# Mutating a minibinder against an actinomycete HIT family protein

The starting design is a helical, 90-residue minibinder modeled against a HIT family protein from Actinomycetes.

Target sequence: MSLYCLENHRTEEQLLRMQDLERRGVCLFCPDGLDEHSGLEPVWRGGSWTIAPNDFPYQGTSLHLLLIPTEHVTDMADLSDEARTGFFDALLFAREKYGLDSYGIGVRNGRCERTGGTIRHLHVHLLVGDPATAAESPVRMRFSSAV

Starting binder sequence: GKLTIELDGEEVEFDEAEIRKRAKKIIKEMNVALTEVTMIRSIYLVLFGHLSEKQREKLVENPKLLKKLKKAAKKLAKKFGKDPKKFLKD

This is the structural model for those sequences.
């Protein structure tokens, strides 16, 4: 089964990286890949979820976190009971750590042809806009393939 | 200028002007916020993409080598100016 949806790459360098990881069977968001290959710097791990700031935050955000289940699934419906419960533990941690009460949550759930995702491991985007730049740089998240 | 990095006993040379040019394009292609982090990450992607397939395999096999590439990207970001506006003006 493919680990990456190569068609939705945004740069040639990302494509090369995903191809290399695919050939080696390395998923960037499984625990080993995240620790050894992703370059992400987690701020929290709760047994079933990891939280890390996105290295490439969307335009217009003041904060862009990824909440990533340790389970390799592409569909939230396939999360274990522990992971479903653990999601809200992760969310509450993020709220406390960053003093948040207002944010958007986006998930590219399922097939990348419909969602525009690149990594075939579920990850939840927690997005906080910047009111100072909202007029010219609203936060946007596309849910469709680029091709 | 030129940047040279030693990866697993092999020297790899980069043209700093080409790195700067490509990193600016990556930021536009990715449509991401202009921050110190995205500058460093974009430079890192350029360095990674310059490597041959064989060199990139070494990075996947030995994550310590990734650290060298990340460190080089941070140094270049500092050299290109940490101010995102200056980075894009050229």
């Amino acid at each position: 089964m493919s680990l990456y949806c190569l068609e939705n790459h945004r740069t040639e360098e990302q494509l090369l990286r995903m191809q290399d990881l695919e050939r080696r069977g390395v998923c960037l968001f499984c625990p080993d890949g995240l620790d050894e290959h992703s370059g992400l710097e987690p701020v929290w791990r709760g047994g079933s979820w990891t939280i890390a700031p996105n290295d490439f935050p969307y335009q217009g955000t003041s904060l862009h976190l990824l909440l990533i289940p340790t389970e390799h699934v592409t569909d939230m419906a396939d999360l274990s009971d522990e992971a479903r419960t653990g999601f809200f533990d992760a969310l509450l941690f993020a709220r406390e750590k960053y003093g948040l009460d207002s944010y958007g949550i986006g998930v590219r759930n399922g097939r990348c042809e419909r969602t525009g995702g690149t990594i075939r491991h579920l990850h939840v985007h927690l997005l906080v806009g910047d009111p100072a730049t909202a007029a010219e740089s609203p936060v946007r998240m596309r849910f469709s393939s680029a091709v | 200028g030129k940047l040279t990095i030693e990866l697993d006993g092999e020297e790899v040379e980069f043209d700093e002007a080409e790195i700067r040019k490509r990193a600016k394009k990556i930021i536009k292609e990715m449509n991401v916020a202009l921050t110190e982090v995205t500058m460093i990450r974009s430079i890192y992607l350029v360095l990674f993409g310059h490597l041959s397939e064989k060199q990139r395999e070494k990075l996947v096999e030995n994550p310590k080598l990734l650290k060298k590439l990340k460190k080089a990207a941070k140094k270049l970001a500092k050299k290109f100016g940490k101010d995102p506006k200056k980075f894009l003006k050229d």

All structures and binding effects here are computed, and none has been tested by experiment.

Binder helices 1 and 2 and their connecting loop lie against target R10 to R17 and the target's D55 to Q59 loop. There, binder M30, V32 and L45 gather around target F56, while binder R22 and R41 form salt bridges with target E13 and D55, respectively. Helix 3 presents charged side chains to target D20, R23 and R24, and helix 4 reaches target E36.

Each round mutates the template, the best design so far, and is judged against it. Mutations always refer to the binder.

## Round 1: R56K+L66F

R56K+L66F is computed to be strongly unfavorable. In helix 3, R56 lies against target L16 and forms a salt bridge with D20. Lysine keeps the L16 contact but pairs with target E12 instead. In helix 4, L66 only grazes target E36 and H37, whereas phenylalanine meets R17. The binder shifts, and its R41 replaces R22 as the salt-bridge partner of target E13. Neither mutation can be blamed individually.

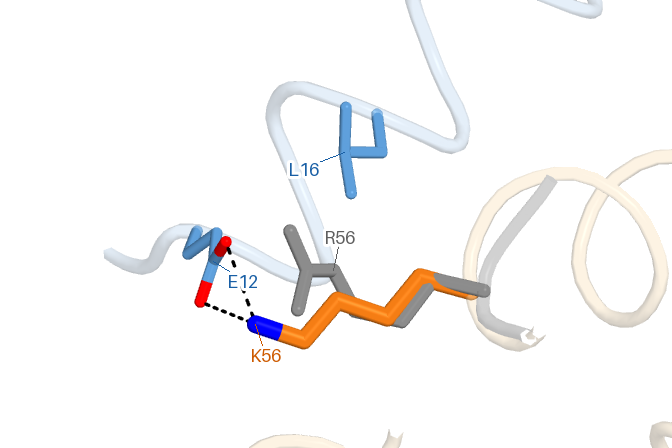
R56K near target E12 and L16, with the old binder overlaid on the new pose, the old side chain gray, the new one orange and target residues blue. Dashes in these pictures mark polar contacts in a single prediction; the discussion ignores those that don't recur across predictions.

## Round 2: H50M

The helix 2 mutation H50M is computed to be unfavorable. Neither side chain makes lasting contact with the target, yet binder R22 loses its salt bridge to target E13, and binder L45 leaves target F56. The effect is presumably indirect.

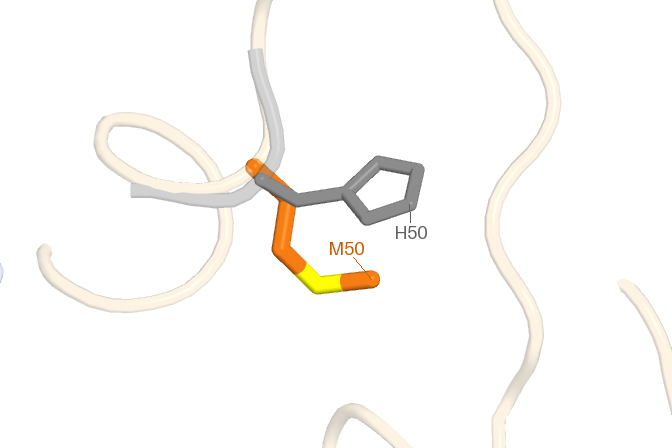
H50M, with no target residue near enough to draw.

## Round 3: R56W

Introducing R56W is computed to be strongly unfavorable, and the binder can no longer be placed reliably. Tryptophan is bulky and uncharged, so it cannot reproduce the salt bridge to target D20, a likely cause of the decline.

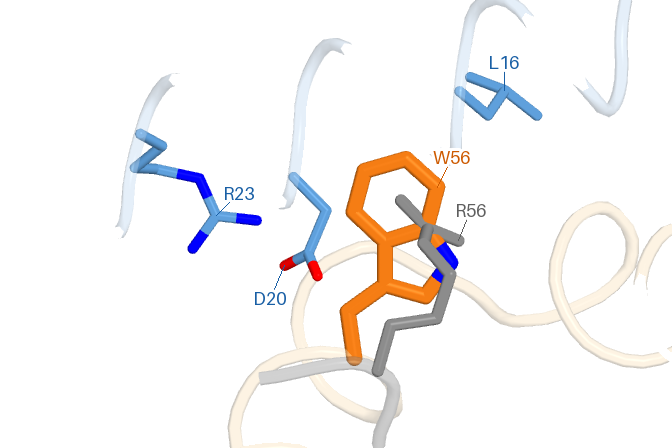
R56W with target L16, D20 and R23.

## Round 4: E61D

E61D, in helix 3, is computed to be strongly unfavorable. Glutamate both pairs with target R24 and rests against it, while the shorter aspartate keeps only the salt bridge. Elsewhere, binder F48 gains contact with target D20, and binder M30 loses target Q14. Reach appears to matter here even when charge is preserved.

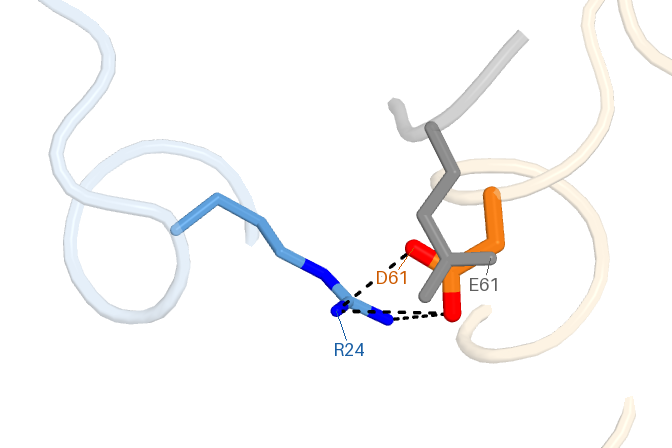
E61D beside target R24.

## Round 5: V60L

For V60L, also in helix 3, the computed effect is neutral. Leucine keeps valine's contact with target R24 and extends to D20, while binder M30 loses target Q14. The site seems to tolerate a larger aliphatic group, but the template keeps valine.

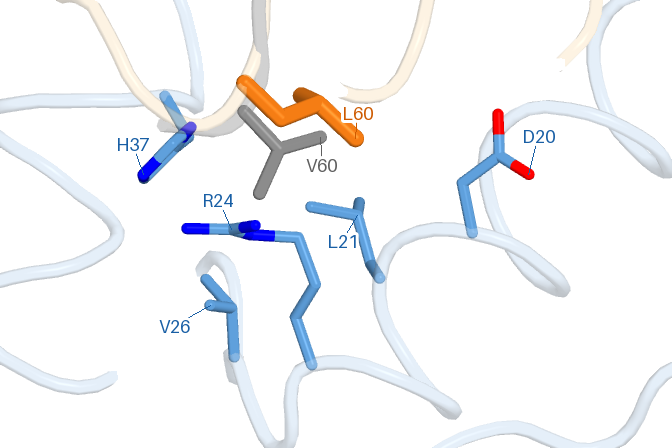
V60L among target D20, L21, R24, V26 and H37.

## Round 6: V60K

V60K is computed to be strongly unfavorable, leaving the binding position uncertain. Valine and leucine both offer target R24 a nonpolar surface, whereas lysine brings a positive charge that probably repels it.

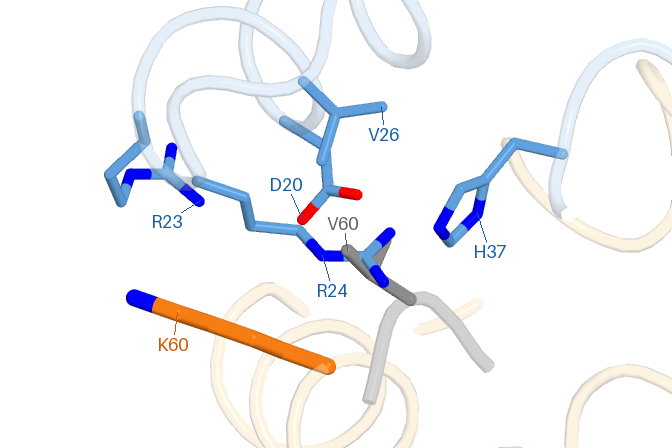
V60K near target D20, R23 and R24.

## Round 7: R56H

The effect of R56H is computed to be strongly unfavorable. Histidine, shorter and mostly uncharged, only brushes target L16 and D20, and binder E61 stops resting against target R24. Together with the lysine and tryptophan variants, this suggests that arginine's reach and pairing with D20 outweigh its proximity to the positive target R23.

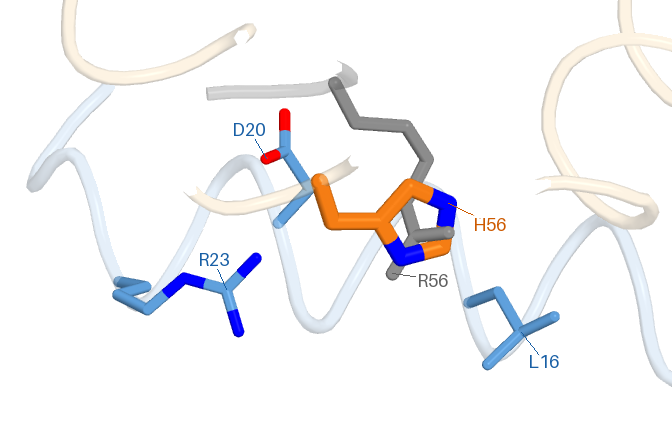
R56H alongside target L16, D20 and R23.

## Round 8: L45Y+P63I

Combining L45Y+P63I is computed to be strongly unfavorable. In helix 2, tyrosine retains leucine's contacts with target E13 and F56. In helix 4, isoleucine gives up proline's contact with target E36. Binder E57 gains a salt bridge to target R23, but binder M30 and V32 lose target Q14 and P57, respectively. Ring bulk, the missing proline or both could be responsible.

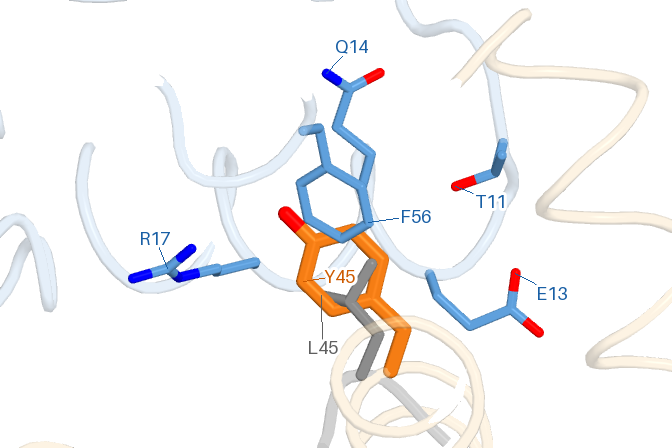
L45Y with target E13, Q14, R17 and F56.

## Round 9: R22E

The helix 1 charge reversal R22E is computed to be strongly unfavorable, and no dependable pose emerges. Arginine forms a salt bridge with target E13, so glutamate probably turns an attraction into a repulsion.

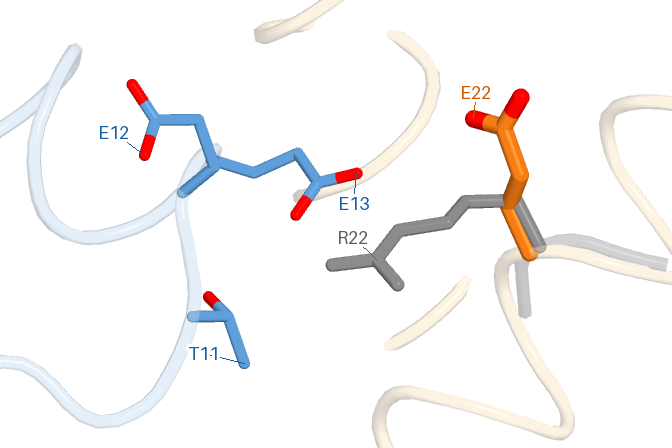
R22E near target T11, E12 and E13.

## Round 10: E29K

E29K, in helix 1, is computed to be unfavorable. Glutamate only skims target R10 and T11, whereas lysine settles against T11. However, binder M30 loses target Q14, and binder L45 loses target E13. A positive charge near target R10 may also be a liability.

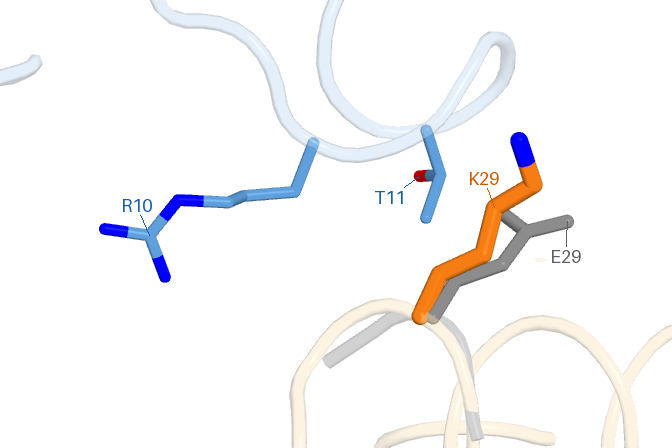
E29K beside target R10 and T11.

## Round 11: R22H

With R22H, the change is computed to be strongly unfavorable, and the binder's placement is uncertain. Histidine lacks arginine's length and dependable positive charge. Both replacements tried here therefore point to the salt bridge with target E13 as an anchor.

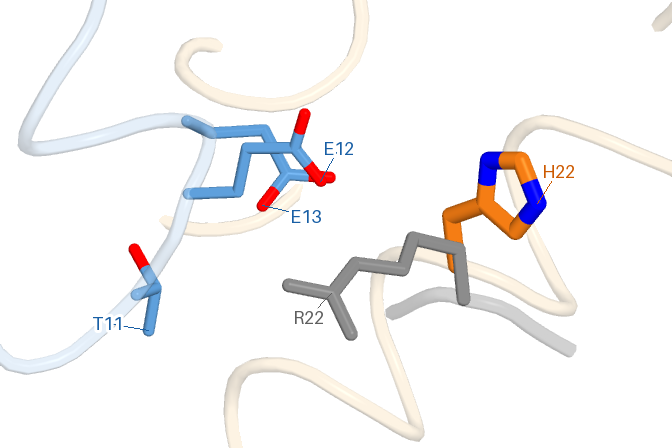
R22H with target T11, E12 and E13.

## Round 12: L45F+E61R

The pair L45F+E61R is computed to be strongly unfavorable. Phenylalanine keeps leucine's contacts with target E13 and F56 and adds R17. Arginine still lies against target R24, but like charges now meet where there was a salt bridge. Repulsion is a plausible cause, although the ring's effect is not isolated.

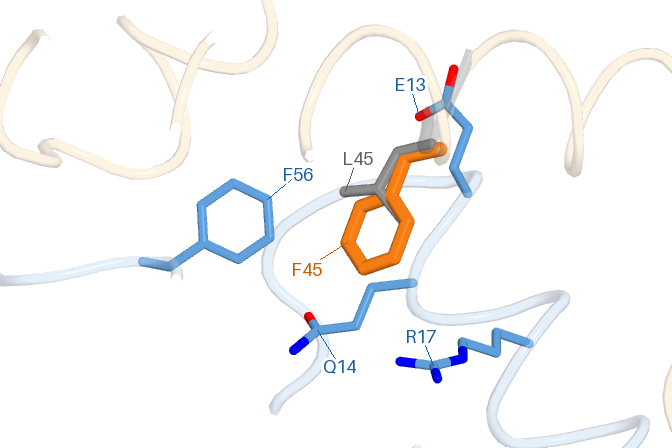
L45F among target E13, Q14, R17 and F56.

## Round 13: V37H+K70L

V37H+K70L is computed to be favorable, and both mutations enter the template. In helix 2, valine scarcely reaches target D55, whereas histidine sits against it and offers a polar ring capable of hydrogen bonding. In helix 4, lysine grazes target G39, and leucine makes no lasting target contact. The D55 contact is the visible gain, but no variant separates the two mutations.

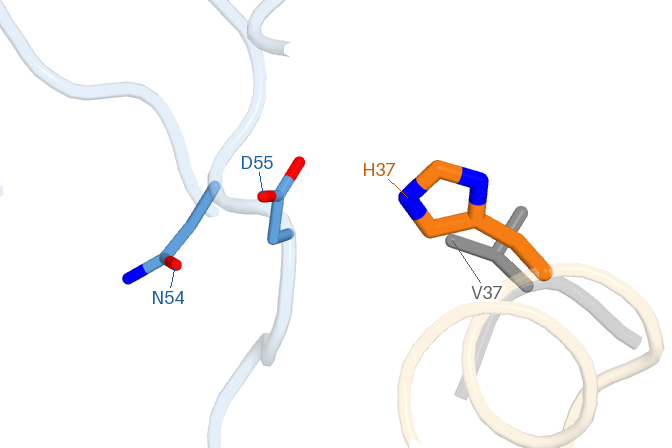
V37H near target N54 and D55.

## Round 14: L45M

On the new template, L45M is computed to be favorable and is carried forward. Methionine keeps leucine's contacts with target E13 and F56 and also reaches T11. Its flexible, unbranched chain may fit this site better than leucine or the aromatic rings, though the rings were tried only alongside other mutations.

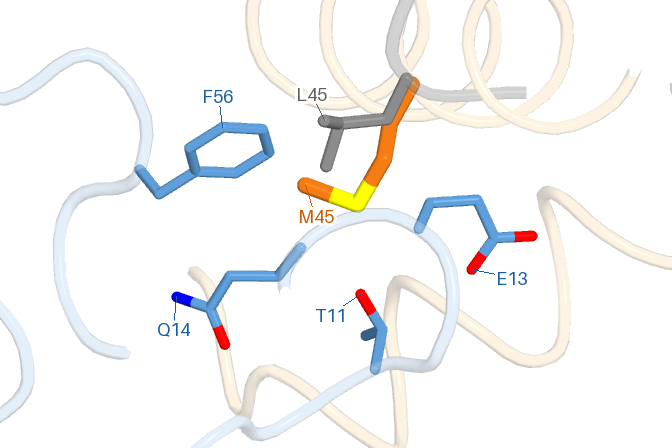
L45M with target T11, E13, Q14 and F56.

## Round 15: A33Q

A33Q, in the loop after helix 1, is computed to be neutral and is not retained. The backbone hydrogen bond to target P57 persists, and glutamine adds packing against P57 and a hydrogen bond to the backbone of target G60. Meanwhile, binder H37 loses a hydrogen bond to the backbone of target D55, which may offset those gains.

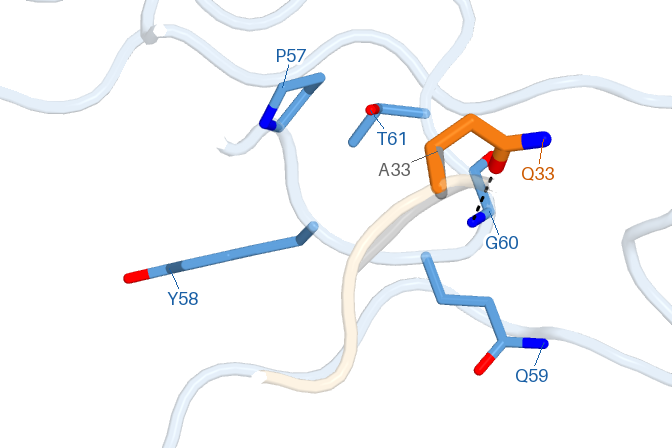
A33Q along target P57, Y58, Q59 and G60.

## Round 16: I26Y

The helix 1 mutation I26Y is computed to be favorable and joins the template. Isoleucine contacts only target T11 in the preceding model, whereas tyrosine spans T11, E13 and F56. Binder A33 now rests against target P57, and binder H37 hydrogen bonds to the side chain of target D55 instead of its backbone. Binder M45 leaves target T11, and binder N31 loses its backbone hydrogen bond to target Q59. The ring's broader coverage likely outweighs these losses.

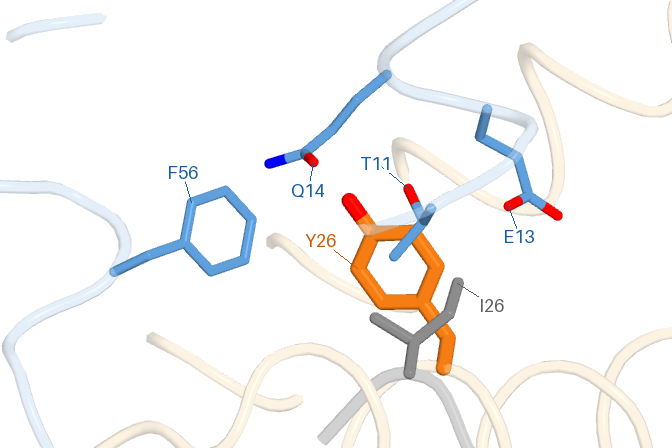
I26Y with target T11, E13, Q14 and F56.

## Round 17: V32N

The computed effect of the loop mutation V32N is neutral, so valine stays. Asparagine preserves the packing against target F56 and P57 and hydrogen bonds to their backbone, while binder F48 loses target L16. The new bonds may only repay the cost of taking a polar group out of water.

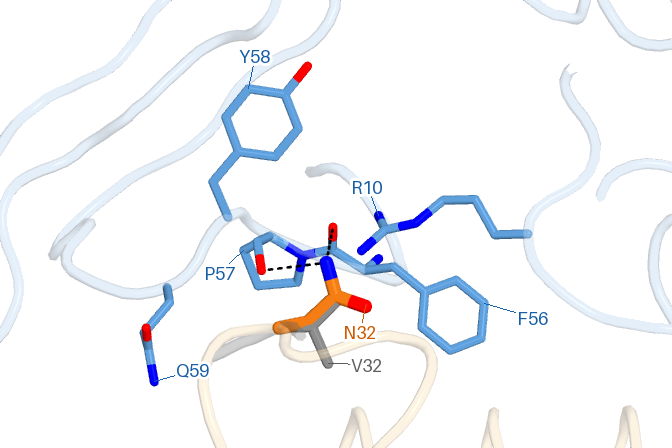
V32N near target F56, P57, Y58 and Q59.

## The resulting design and the target's preferences

The best design carries I26Y+V37H+L45M+K70L. Relative to the start, this combination is computed to be strongly favorable, and its interface is predicted with confidence.

Final binder sequence: GKLTIELDGEEVEFDEAEIRKRAKKYIKEMNVALTEHTMIRSIYMVLFGHLSEKQREKLVENPKLLKKLLKAAKKLAKKFGKDPKKFLKD

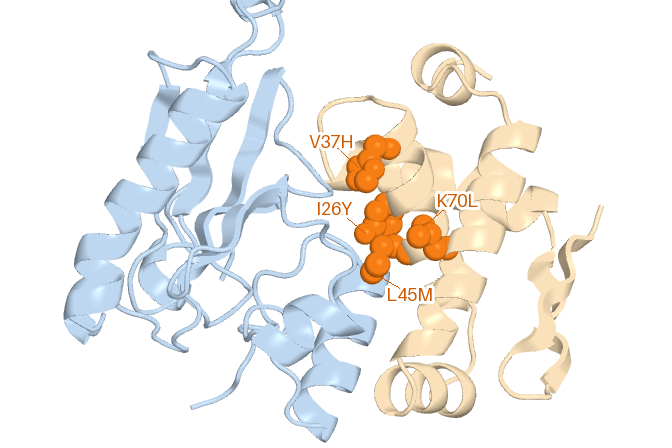
The whole final complex, with the target pale blue, the binder pale orange and side chains that differ from the start shown as orange spheres.

The predictions favor broad coverage of target T11, E13, F56 and P57. The binder supplies it with an aromatic ring at 26, methionine at 30, a compact residue at 32 and a backbone hydrogen bond from 33. Flexible methionine is preferred at binder position 45, where it finally lies against target E13 and R17. Binder R41 and H37 engage target D55, although the histidine's benefit is established only together with K70L.

Around this patch, the models favor long, complementary charges: binder R22 for target E13, binder R56 for target D20, and binder E61 for target R24. Binder E53 and E57 also pair with target R23 and R24, respectively, while valine or leucine suits binder position 60.

The predictions argue against shortening, neutralizing or reversing the charged anchors at binder positions 22, 56 and 61, and against placing positive charge near target R24 or, more tentatively, R10. They also caution against assuming that a residue away from the target, such as binder H50, is free to change. Extra hydrogen bonds from binder positions 32 and 33 bring no predicted gain.